Target, a bacterial helical backbone metal receptor (possibly a single domain of it): KENLITPNPKLRACYLIWKDPYMTVGADTFIHDMLSHCGFENVFGNQLRYPVITVDDIRKANPSHLFLSSEPYPFSEKHIEALQKEFPITNIQFV

Starting nanobody, numbered sequentially like the target: EVQLVESGGGLVQAGGSLRLSCVASGISIENLFLAWYRQPPGNERDWVATIVNEYTRYADSVKGRFTVSRDNAKNTLYLQMNSLEPEDTATYYCWDWDRRIWGQGTLVTVSS

This is the structural model for those sequences.
Amino acid sequence: KENLITPNPKLRACYLIWKDPYMTVGADTFIHDMLSHCGFENVFGNQLRYPVITVDDIRKANPSHLFLSSEPYPFSEKHIEALQKEFPITNIQFV
Amino acid sequence: EVQLVESGGGLVQAGGSLRLSCVASGISIENLFLAWYRQPPGNERDWVATIVNEYTRYADSVKGRFTVSRDNAKNTLYLQMNSLEPEDTATYYCWDWDRRIWGQGTLVTVSS
Repeated sequence: KENLITPNPKLRACYLIWKDPYMTVGADTFIHDMLSHCGFENVFGNQLRYPVITVDDIRKANPSHLFLSSEPYPFSEKHIEALQKEFPITNIQFV
Repeated sequence: EVQLVESGGGLVQAGGSLRLSCVASGISIENLFLAWYRQPPGNERDWVATIVNEYTRYADSVKGRFTVSRDNAKNTLYLQMNSLEPEDTATYYCWDWDRRIWGQGTLVTVSS
């Protein structure tokens, strides 16, 4: 009995485009396709368009990476710092 | 093919008003993530306003004077510009943030 393990599992990502409320990207967006081409699984890829999400929604989805857009919402270092407190082991970066 | 076409620009006196239009084709405007940018003569493009779902944001320089809205029946995004100032002189562009598509722009000139 053999279990083949893919040597290159996709990293799980959440891409934030807005705050107050937080919004992410769903499966029918260009950003979702770009995440897939870069080797990421979009943890909200089971939704469409631009879902409104909470910190609890992100926590339940448990992404390894959290990407913050620089436009149109002006995410800054204070936003990374606040999110890093909520997600201590998550890789949080600007894109 | 998705296209955005801006119109409604022109010459207007300071203090006046103007409404710009951005007509989308090849896609419904209803759930698009859209923005207005402007490029003053000889300068870089500056962000003006964004609409996504029912949420809007405005640059500080235009807040209270400009309003972005959609008309789904006409597949059109609007920018209502009130209390115009000479500093608002620019070519205004509609931008589809997700698809990275610009319109061709419409020139607004605000005279003193």

All structures and outcomes were computed by structure prediction, and none was measured in the laboratory.

## Candidate 1

The starting nanobody, the initial reference, received p.Asn53Glu and p.Asp98Asn. In CDR2, Asn53 had hydrogen-bonded to the backbone of target Tyr50; in CDR3, Asp98 had touched target Thr29 and Phe30 and hydrogen-bonded to the backbone of Phe30 and Ile31. The pair was flagged as probably binding far more loosely than the reference. No reliable pose emerged, although disturbed hydrogen bonding at either site was plausible.

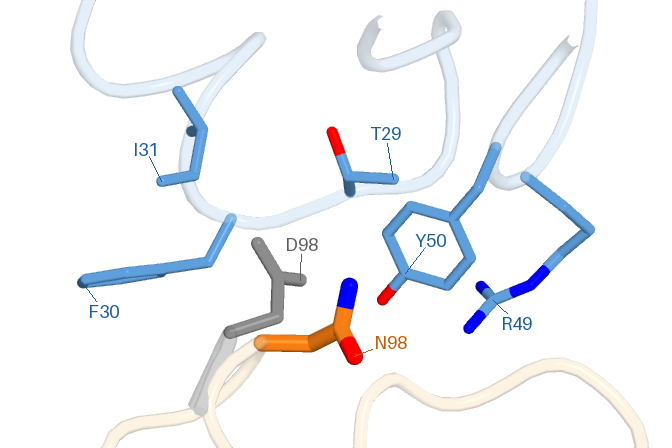
p.Asp98Asn overlaid on the reference pose near target Thr29, Phe30 and Ile31, with the old side chain gray, the new one orange and target residues blue. Here and below, any dashes link polar atoms that lie close in one sampled model; a bond that most other predictions lack is treated as absent in the text.

## Candidate 2

Next came p.Tyr55Leu and p.Trp97Arg. Tyr55 (CDR2) had rested on target Trp18, Pro21 and Met23, while Trp97 (CDR3) had contacted target Tyr15, Ile17, Ile31, Ser69 and Pro72 and hydrogen-bonded to the Glu71 backbone. For this variant, predicted binding was worse. Its placement was uncertain, but a charged arginine seemed ill suited to the largely nonpolar surface the indole had covered.

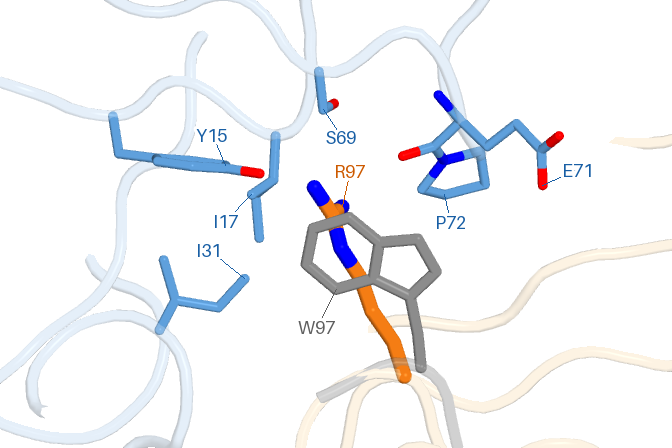
p.Trp97Arg overlaid on the reference pose near target Ile17, Ile31 and Pro72.

## Candidate 3

Here p.Leu32Lys replaced a CDR1 residue that had grazed target Arg49 and Tyr50, and p.Asp98Glu lengthened the side chain beside target Phe30 and Ile31. The variant was predicted to be a much weaker binder and could not be placed reliably. Lysine may have been repelled by target Arg49, or glutamate may have overshot the backbone that aspartate reached.

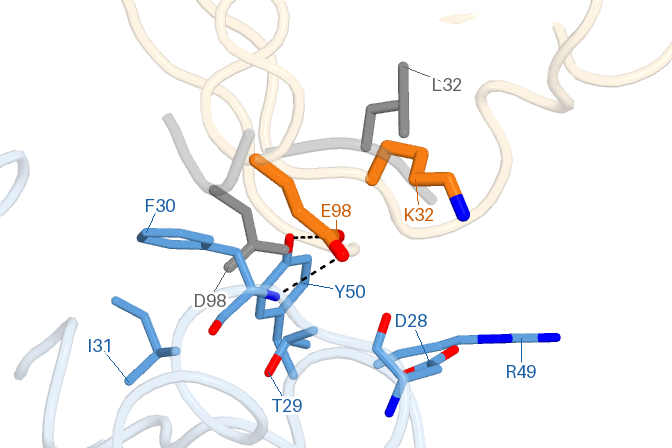
p.Asp98Glu and p.Leu32Lys with target Phe30, Ile31, Arg49 and Tyr50.

## Candidate 4

Two CDR2 neighbors changed through p.Thr56Gln and p.Arg57Val. Thr56 had only brushed target Trp18, whereas Arg57 had lain against both Trp18 and Tyr73. In the model, the pair appeared to leave the nanobody far worse at binding. No dependable pose resulted. Arginine's long chain and flat guanidinium group suit aromatic faces, which valine may have been too short to reach.

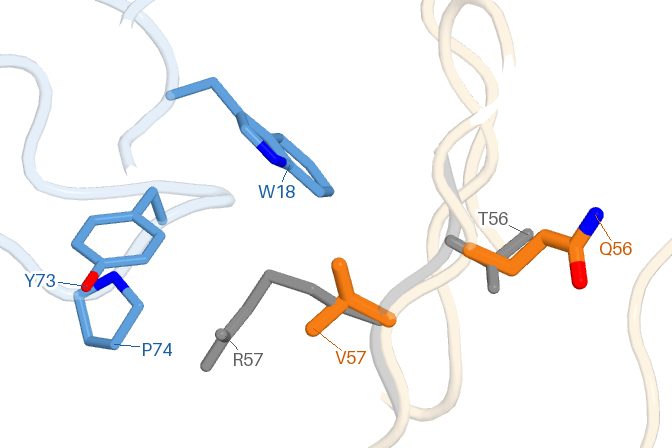
p.Arg57Val and p.Thr56Gln overlaid on the reference pose near target Trp18 and Tyr73.

## Candidate 5

This candidate combined p.Leu32Gly, at the fringe of target Arg49 and Tyr50, with p.Tyr55Arg, over target Trp18, Pro21 and Met23. Its predicted binding was practically indistinguishable from the reference. Arg55 retained target Trp18 and Pro21, and binder Asp98 gained a salt bridge to target Arg49 and a hydrogen bond to Tyr50. These gains may have offset packing lost by binder Arg57 and Trp97.

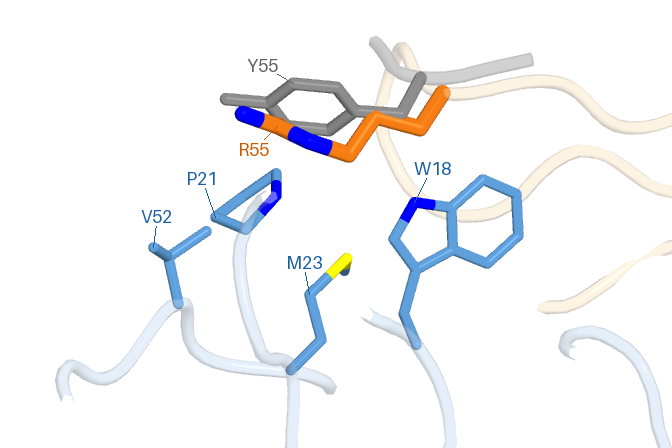
p.Tyr55Arg with target Trp18, Pro21 and Met23.

## Candidate 6

The same positions received p.Leu32Val and p.Tyr55Leu, shortening the residue near target Arg49 and removing the ring from target Trp18, Pro21 and Met23. The interface was predicted to bind less well. Without a trustworthy pose, reduced coverage of that nonpolar patch remained only a possible explanation.

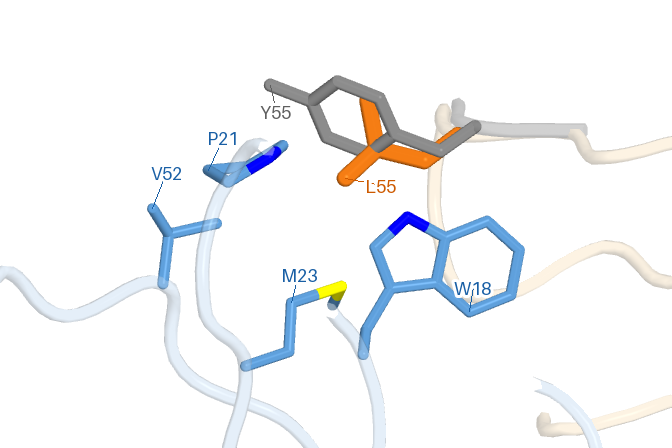
p.Tyr55Leu with target Trp18, Pro21 and Met23.

## Candidate 7

Pairing p.Tyr55Leu with p.Arg57Val altered two side chains that had shared target Trp18, one also reaching Pro21 and Met23 and the other Tyr73. The variant was modelled as a weaker binder than the reference. Its pose was unresolved, but shortening both residues probably left the target's aromatic rings less well covered.

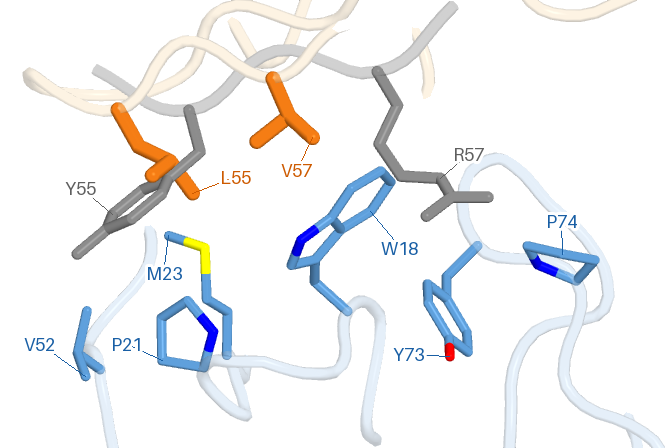
p.Tyr55Leu and p.Arg57Val with target Trp18, Pro21, Met23 and Tyr73.

## Candidate 8

Here p.Tyr55Leu, at the target's Trp18, Pro21 and Met23 patch, accompanied p.Thr50Leu, at a CDR2 residue that had touched target Trp18 and Pro72. In the model, the nanobody appeared no better or worse at binding. Leu55 kept only target Pro21 and Leu50 only Trp18, but binder Trp47 now met target Trp18 and Pro72. Such repacking may explain why leucine at position 55 was tolerated in this pairing.

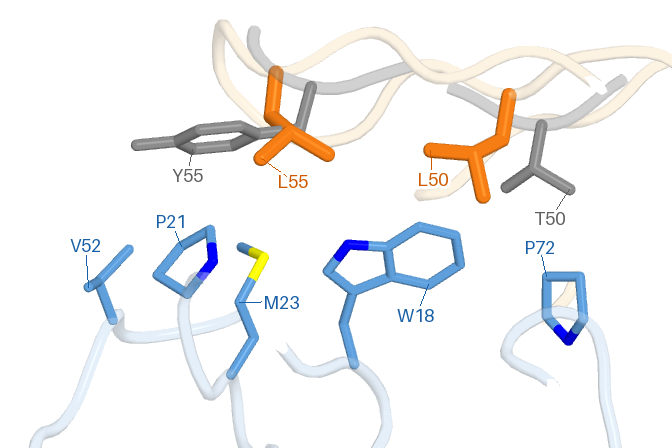
p.Tyr55Leu and p.Thr50Leu with target Trp18, Pro21 and Pro72.

## Candidate 9

The substitutions p.Val52Ile and p.Asn53Tyr enlarged adjacent CDR2 residues. Val52 had contacted target Trp18, Met23 and Tyr50, and Asn53 had hydrogen-bonded to that tyrosine's backbone. The pair was flagged as probably binding more tightly and became the reference. Ile52 kept all three contacts, while Tyr53 preserved the hydrogen bond and added packing against target Met23 and Tyr50. Greater nonpolar burial likely helped, though neither substitution was tested alone.

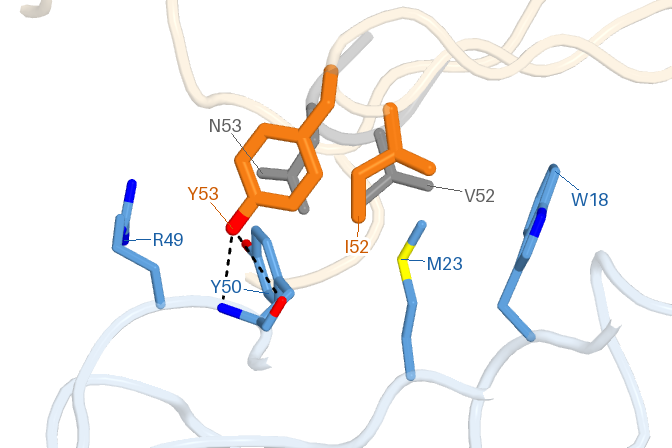
p.Val52Ile and p.Asn53Tyr with target Trp18, Met23 and Tyr50.

## Candidate 10

The new reference received p.Asn31His and p.Ile52Lys. The backbone of Asn31 (CDR1) had hydrogen-bonded to target Arg49, and Ile52 had sat among target Trp18, Met23 and Tyr50. Predicted binding was far worse, and no credible pose was obtained. Burying a lysine charge among nonpolar groups was probably costly, and the bulkier histidine may have contributed.

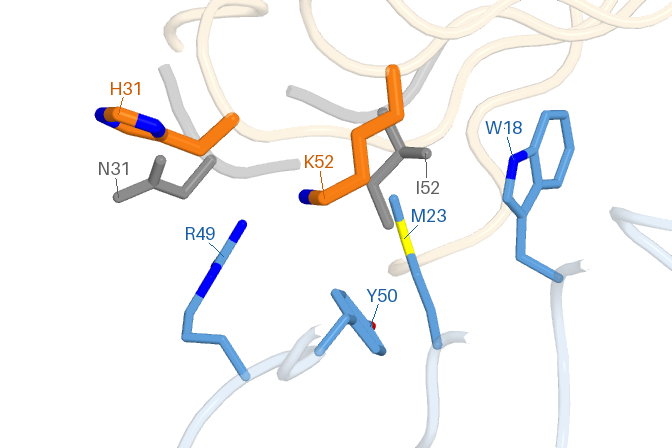
p.Ile52Lys and p.Asn31His with target Trp18, Met23, Arg49 and Tyr50.

## Candidate 11

With p.Tyr53Met and p.Arg99Thr, the nanobody exchanged the ring lying on target Met23 and Tyr50 and a CDR3 positive charge near target Arg49. The variant was predicted to be a weaker binder. Met53 made only glancing contact and lacked the hydrogen bond, while Thr99 had no stable partner. Losing the tyrosine's interactions apparently outweighed any relief of charge repulsion.

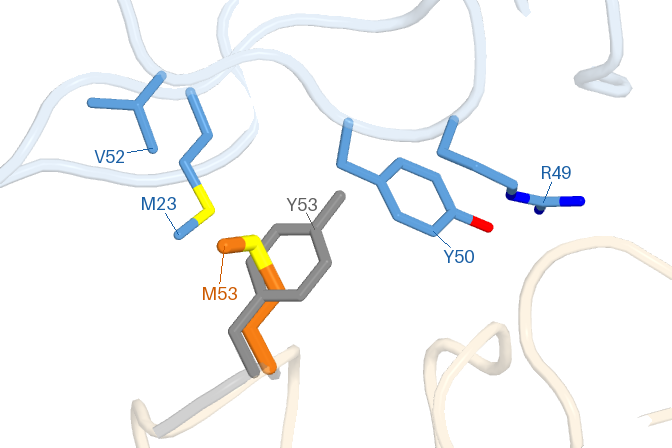
p.Tyr53Met with target Met23 and Tyr50.

## Candidate 12

Both p.Asn31Gly and p.Arg99Gln lay near target Arg49, to which the Asn31 backbone had hydrogen-bonded and Arg99 had presented a like charge. In the model, the pair appeared to improve binding, and it was carried forward. Gly31 only skimmed the target and Gln99 made no lasting contact, but binder Asp98 formed a salt bridge with target Arg49, and binder Trp97 gained packing on target Tyr50 and Glu71. Less bulk and positive charge around the target's arginine may together have permitted this.

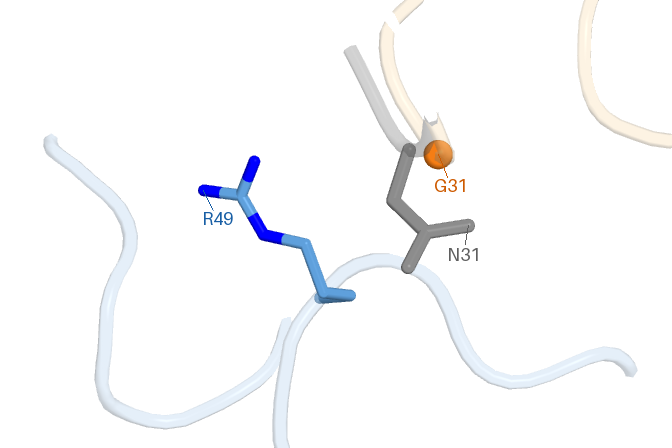
p.Asn31Gly with target Arg49.

## Candidate 13

Next were p.Ile52Leu, at a residue touching target Trp18 and Met23, and p.Arg100Ser, at a CDR3 residue salt-bridged to target Glu71. The pair was flagged as probably binding much more loosely. Leu52 exchanged target Trp18 for Tyr50, and Ser100 had no consistent contact. A new hydrogen bond from binder Tyr37 to target Glu71 apparently could not make up for the lost salt bridge, the altered branching at position 52, or both.

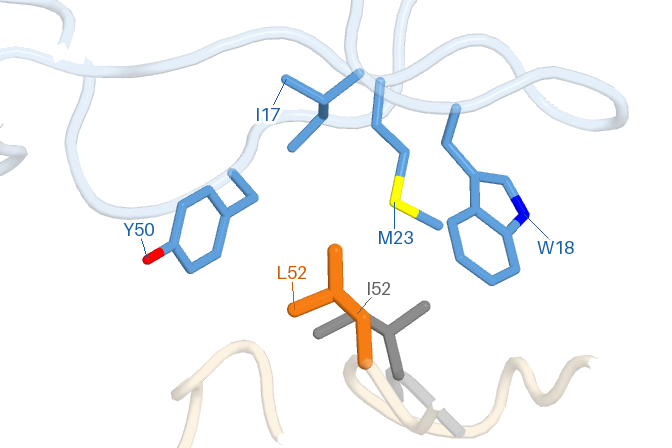
p.Ile52Leu with target Trp18, Met23 and Tyr50.

## Candidate 14

Two aromatic residues changed through p.Phe33Trp and p.Trp97Ile. Phe33 (CDR1) had contacted target Ile17, Trp18, Tyr50 and Pro72, and Trp97 had covered target Ile17, Ile31, Tyr50, Glu71 and Pro72. The interface was predicted to bind worse. Trp33 reached target Ile31 but left Trp18, and Ile97 merely grazed target Phe30 and Tyr50. A larger ring in CDR1 seemingly could not replace the broad CDR3 contact.

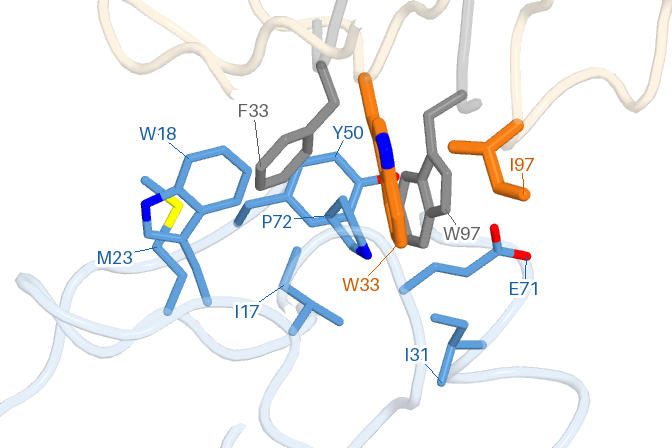
p.Phe33Trp and p.Trp97Ile with target Ile17, Ile31, Tyr50 and Pro72.

## Candidate 15

This candidate carried p.Phe33Gln, at the ring contacting target Ile17, Trp18, Tyr50 and Pro72, and p.Ile52Val, beside target Trp18 and Met23. It was modelled as a far weaker binder. Gln33 retained only target Tyr50 and Pro72, and binder Trp97 lost both of those contacts, although Val52 touched target Trp18, Met23 and Tyr50. A polar amide in nonpolar surroundings was a likely liability, possibly compounded by the smaller valine.

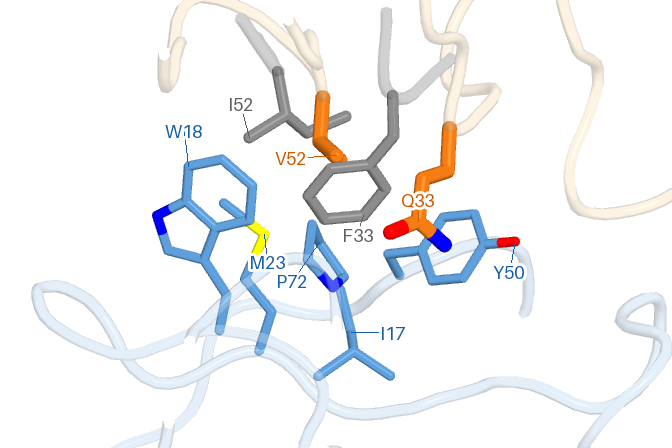
p.Phe33Gln and p.Ile52Val with target Trp18, Met23, Tyr50 and Pro72.

## Candidate 16

In CDR1, p.Ser28Thr changed a residue with no regular target contact, and p.Phe33Ile replaced the ring against target Ile17, Trp18, Tyr50 and Pro72. In the model, binding appeared better, making this the reference. Thr28 stayed clear of the target, and Ile33 kept only target Tyr50 and Pro72. However, the binder's Gly31 backbone bonded to target Arg49, its Ile52 regained target Tyr50, and its Tyr55 gained target Trp18. A compact nonpolar residue may have let these neighbors settle, although an effect of Thr28 was not excluded.

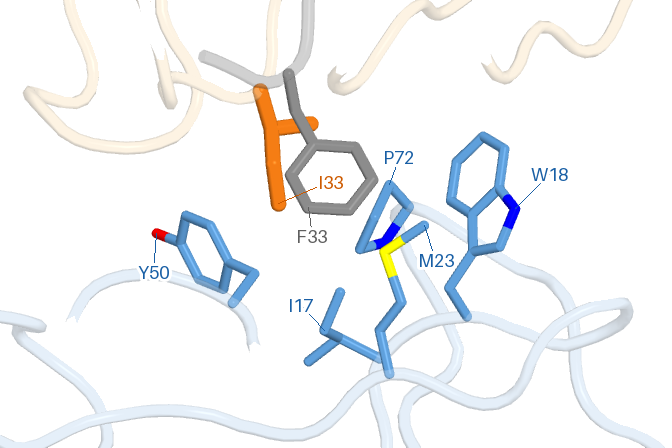
p.Phe33Ile with target Ile17, Trp18, Tyr50 and Pro72.

## Candidate 17

The substitution p.Gly31Ala added a methyl group where the backbone had bonded to target Arg49, and p.Arg57Gly removed the side chain lying on target Trp18 and Tyr73. The pair was flagged as probably binding far more loosely. Ala31 kept the hydrogen bond and added packing, whereas Gly57 scarcely reached target Trp18. Loss of the arginine was the likelier cause, consistent with both candidates containing Val57.

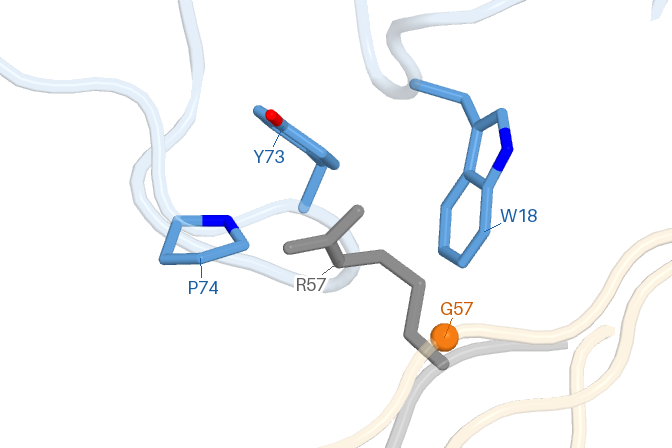
p.Arg57Gly with target Trp18 and Tyr73.

## Candidate 18

Here p.Ile52Leu and p.Tyr55Thr altered two residues sharing target Trp18 and Met23, with Ile52 also touching target Tyr50 and Tyr55 target Pro21. Predicted binding was much worse. Leu52 kept the same partners, and Thr55 touched and hydrogen-bonded to target Trp18 but reached neither Pro21 nor Met23. The shrunken nonpolar contact probably mattered, though leucine's shape may also have fitted poorly.

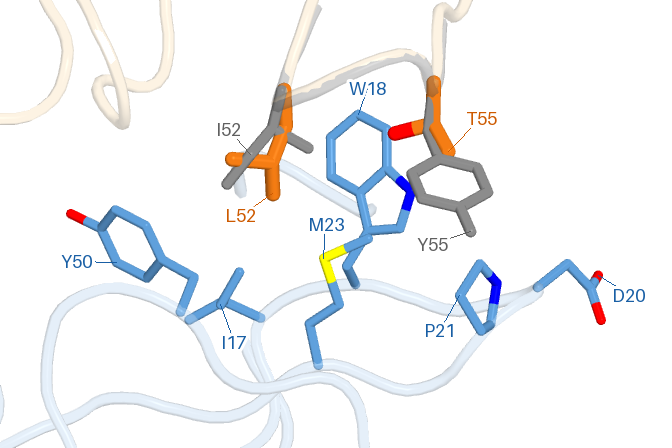
p.Ile52Leu and p.Tyr55Thr with target Trp18, Pro21, Met23 and Tyr50.

## Candidate 19

This candidate joined p.Leu32Asp, at a residue lightly touching target Arg49, to p.Thr50Asn, at one resting on target Trp18. It was predicted to bind about as well as the reference. Asp32 formed a salt bridge with target Arg49, and Asn50 added a hydrogen bond to the backbone of target Pro72. Binder Arg100 lost its salt bridge to target Glu71, which may have cancelled these gains, and the reference was retained.

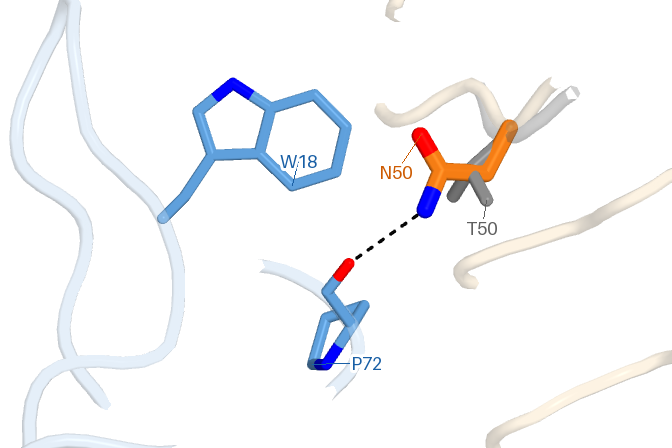
p.Thr50Asn with target Trp18 and Pro72.

## Final design and target preferences

Candidate 16 was the best design, with a confidently modelled interface and far better predicted binding than the starting nanobody. It carried p.Ser28Thr, p.Asn31Gly, p.Phe33Ile, p.Val52Ile, p.Asn53Tyr and p.Arg99Gln.

Final sequence: EVQLVESGGGLVQAGGSLRLSCVASGITIEGLILAWYRQPPGNERDWVATIIYEYTRYADSVKGRFTVSRDNAKNTLYLQMNSLEPEDTATYYCWDWDQRIWGQGTLVTVSS

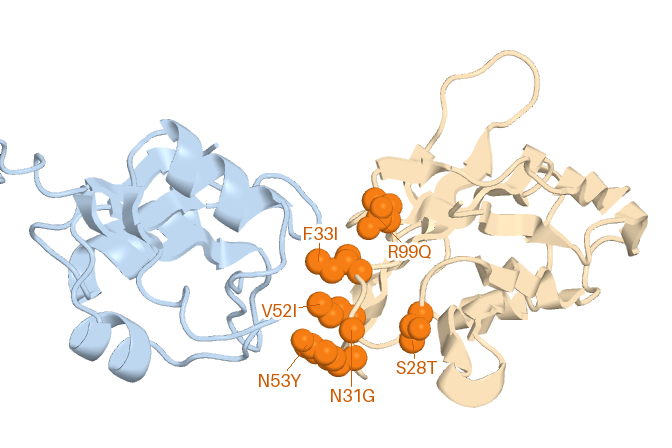
The final complex, with the target pale blue, the binder pale orange and side chains differing from the start as orange spheres.

Because substitutions came in pairs, individual preferences remained inferences. The predictions favored broad CDR2 coverage of the target's Trp18, Pro21, Met23, Tyr50 and Tyr73, supplied by β-branched Ile52, aromatic Tyr53, a large residue such as Tyr55, and the long Arg57. Target Tyr50 and Pro72 were best served by the binder's compact, nonpolar Ile33 alongside its broad Trp97.

Around this core, the predictions favored complementary charges, with binder Asp98 facing target Arg49 and binder Arg100 facing target Glu71, together with a small residue at binder position 31 and a neutral one at 99. Binder positions 32 and 50 tolerated some variation without predicted gain. The combinations to avoid were those that put charge or polarity at binder positions 33, 52 or 97, exchanged its Ile52 or Asp98 even conservatively, removed the rings of its Tyr53 or Trp97, or placed short side chains at 55, 57 or 100.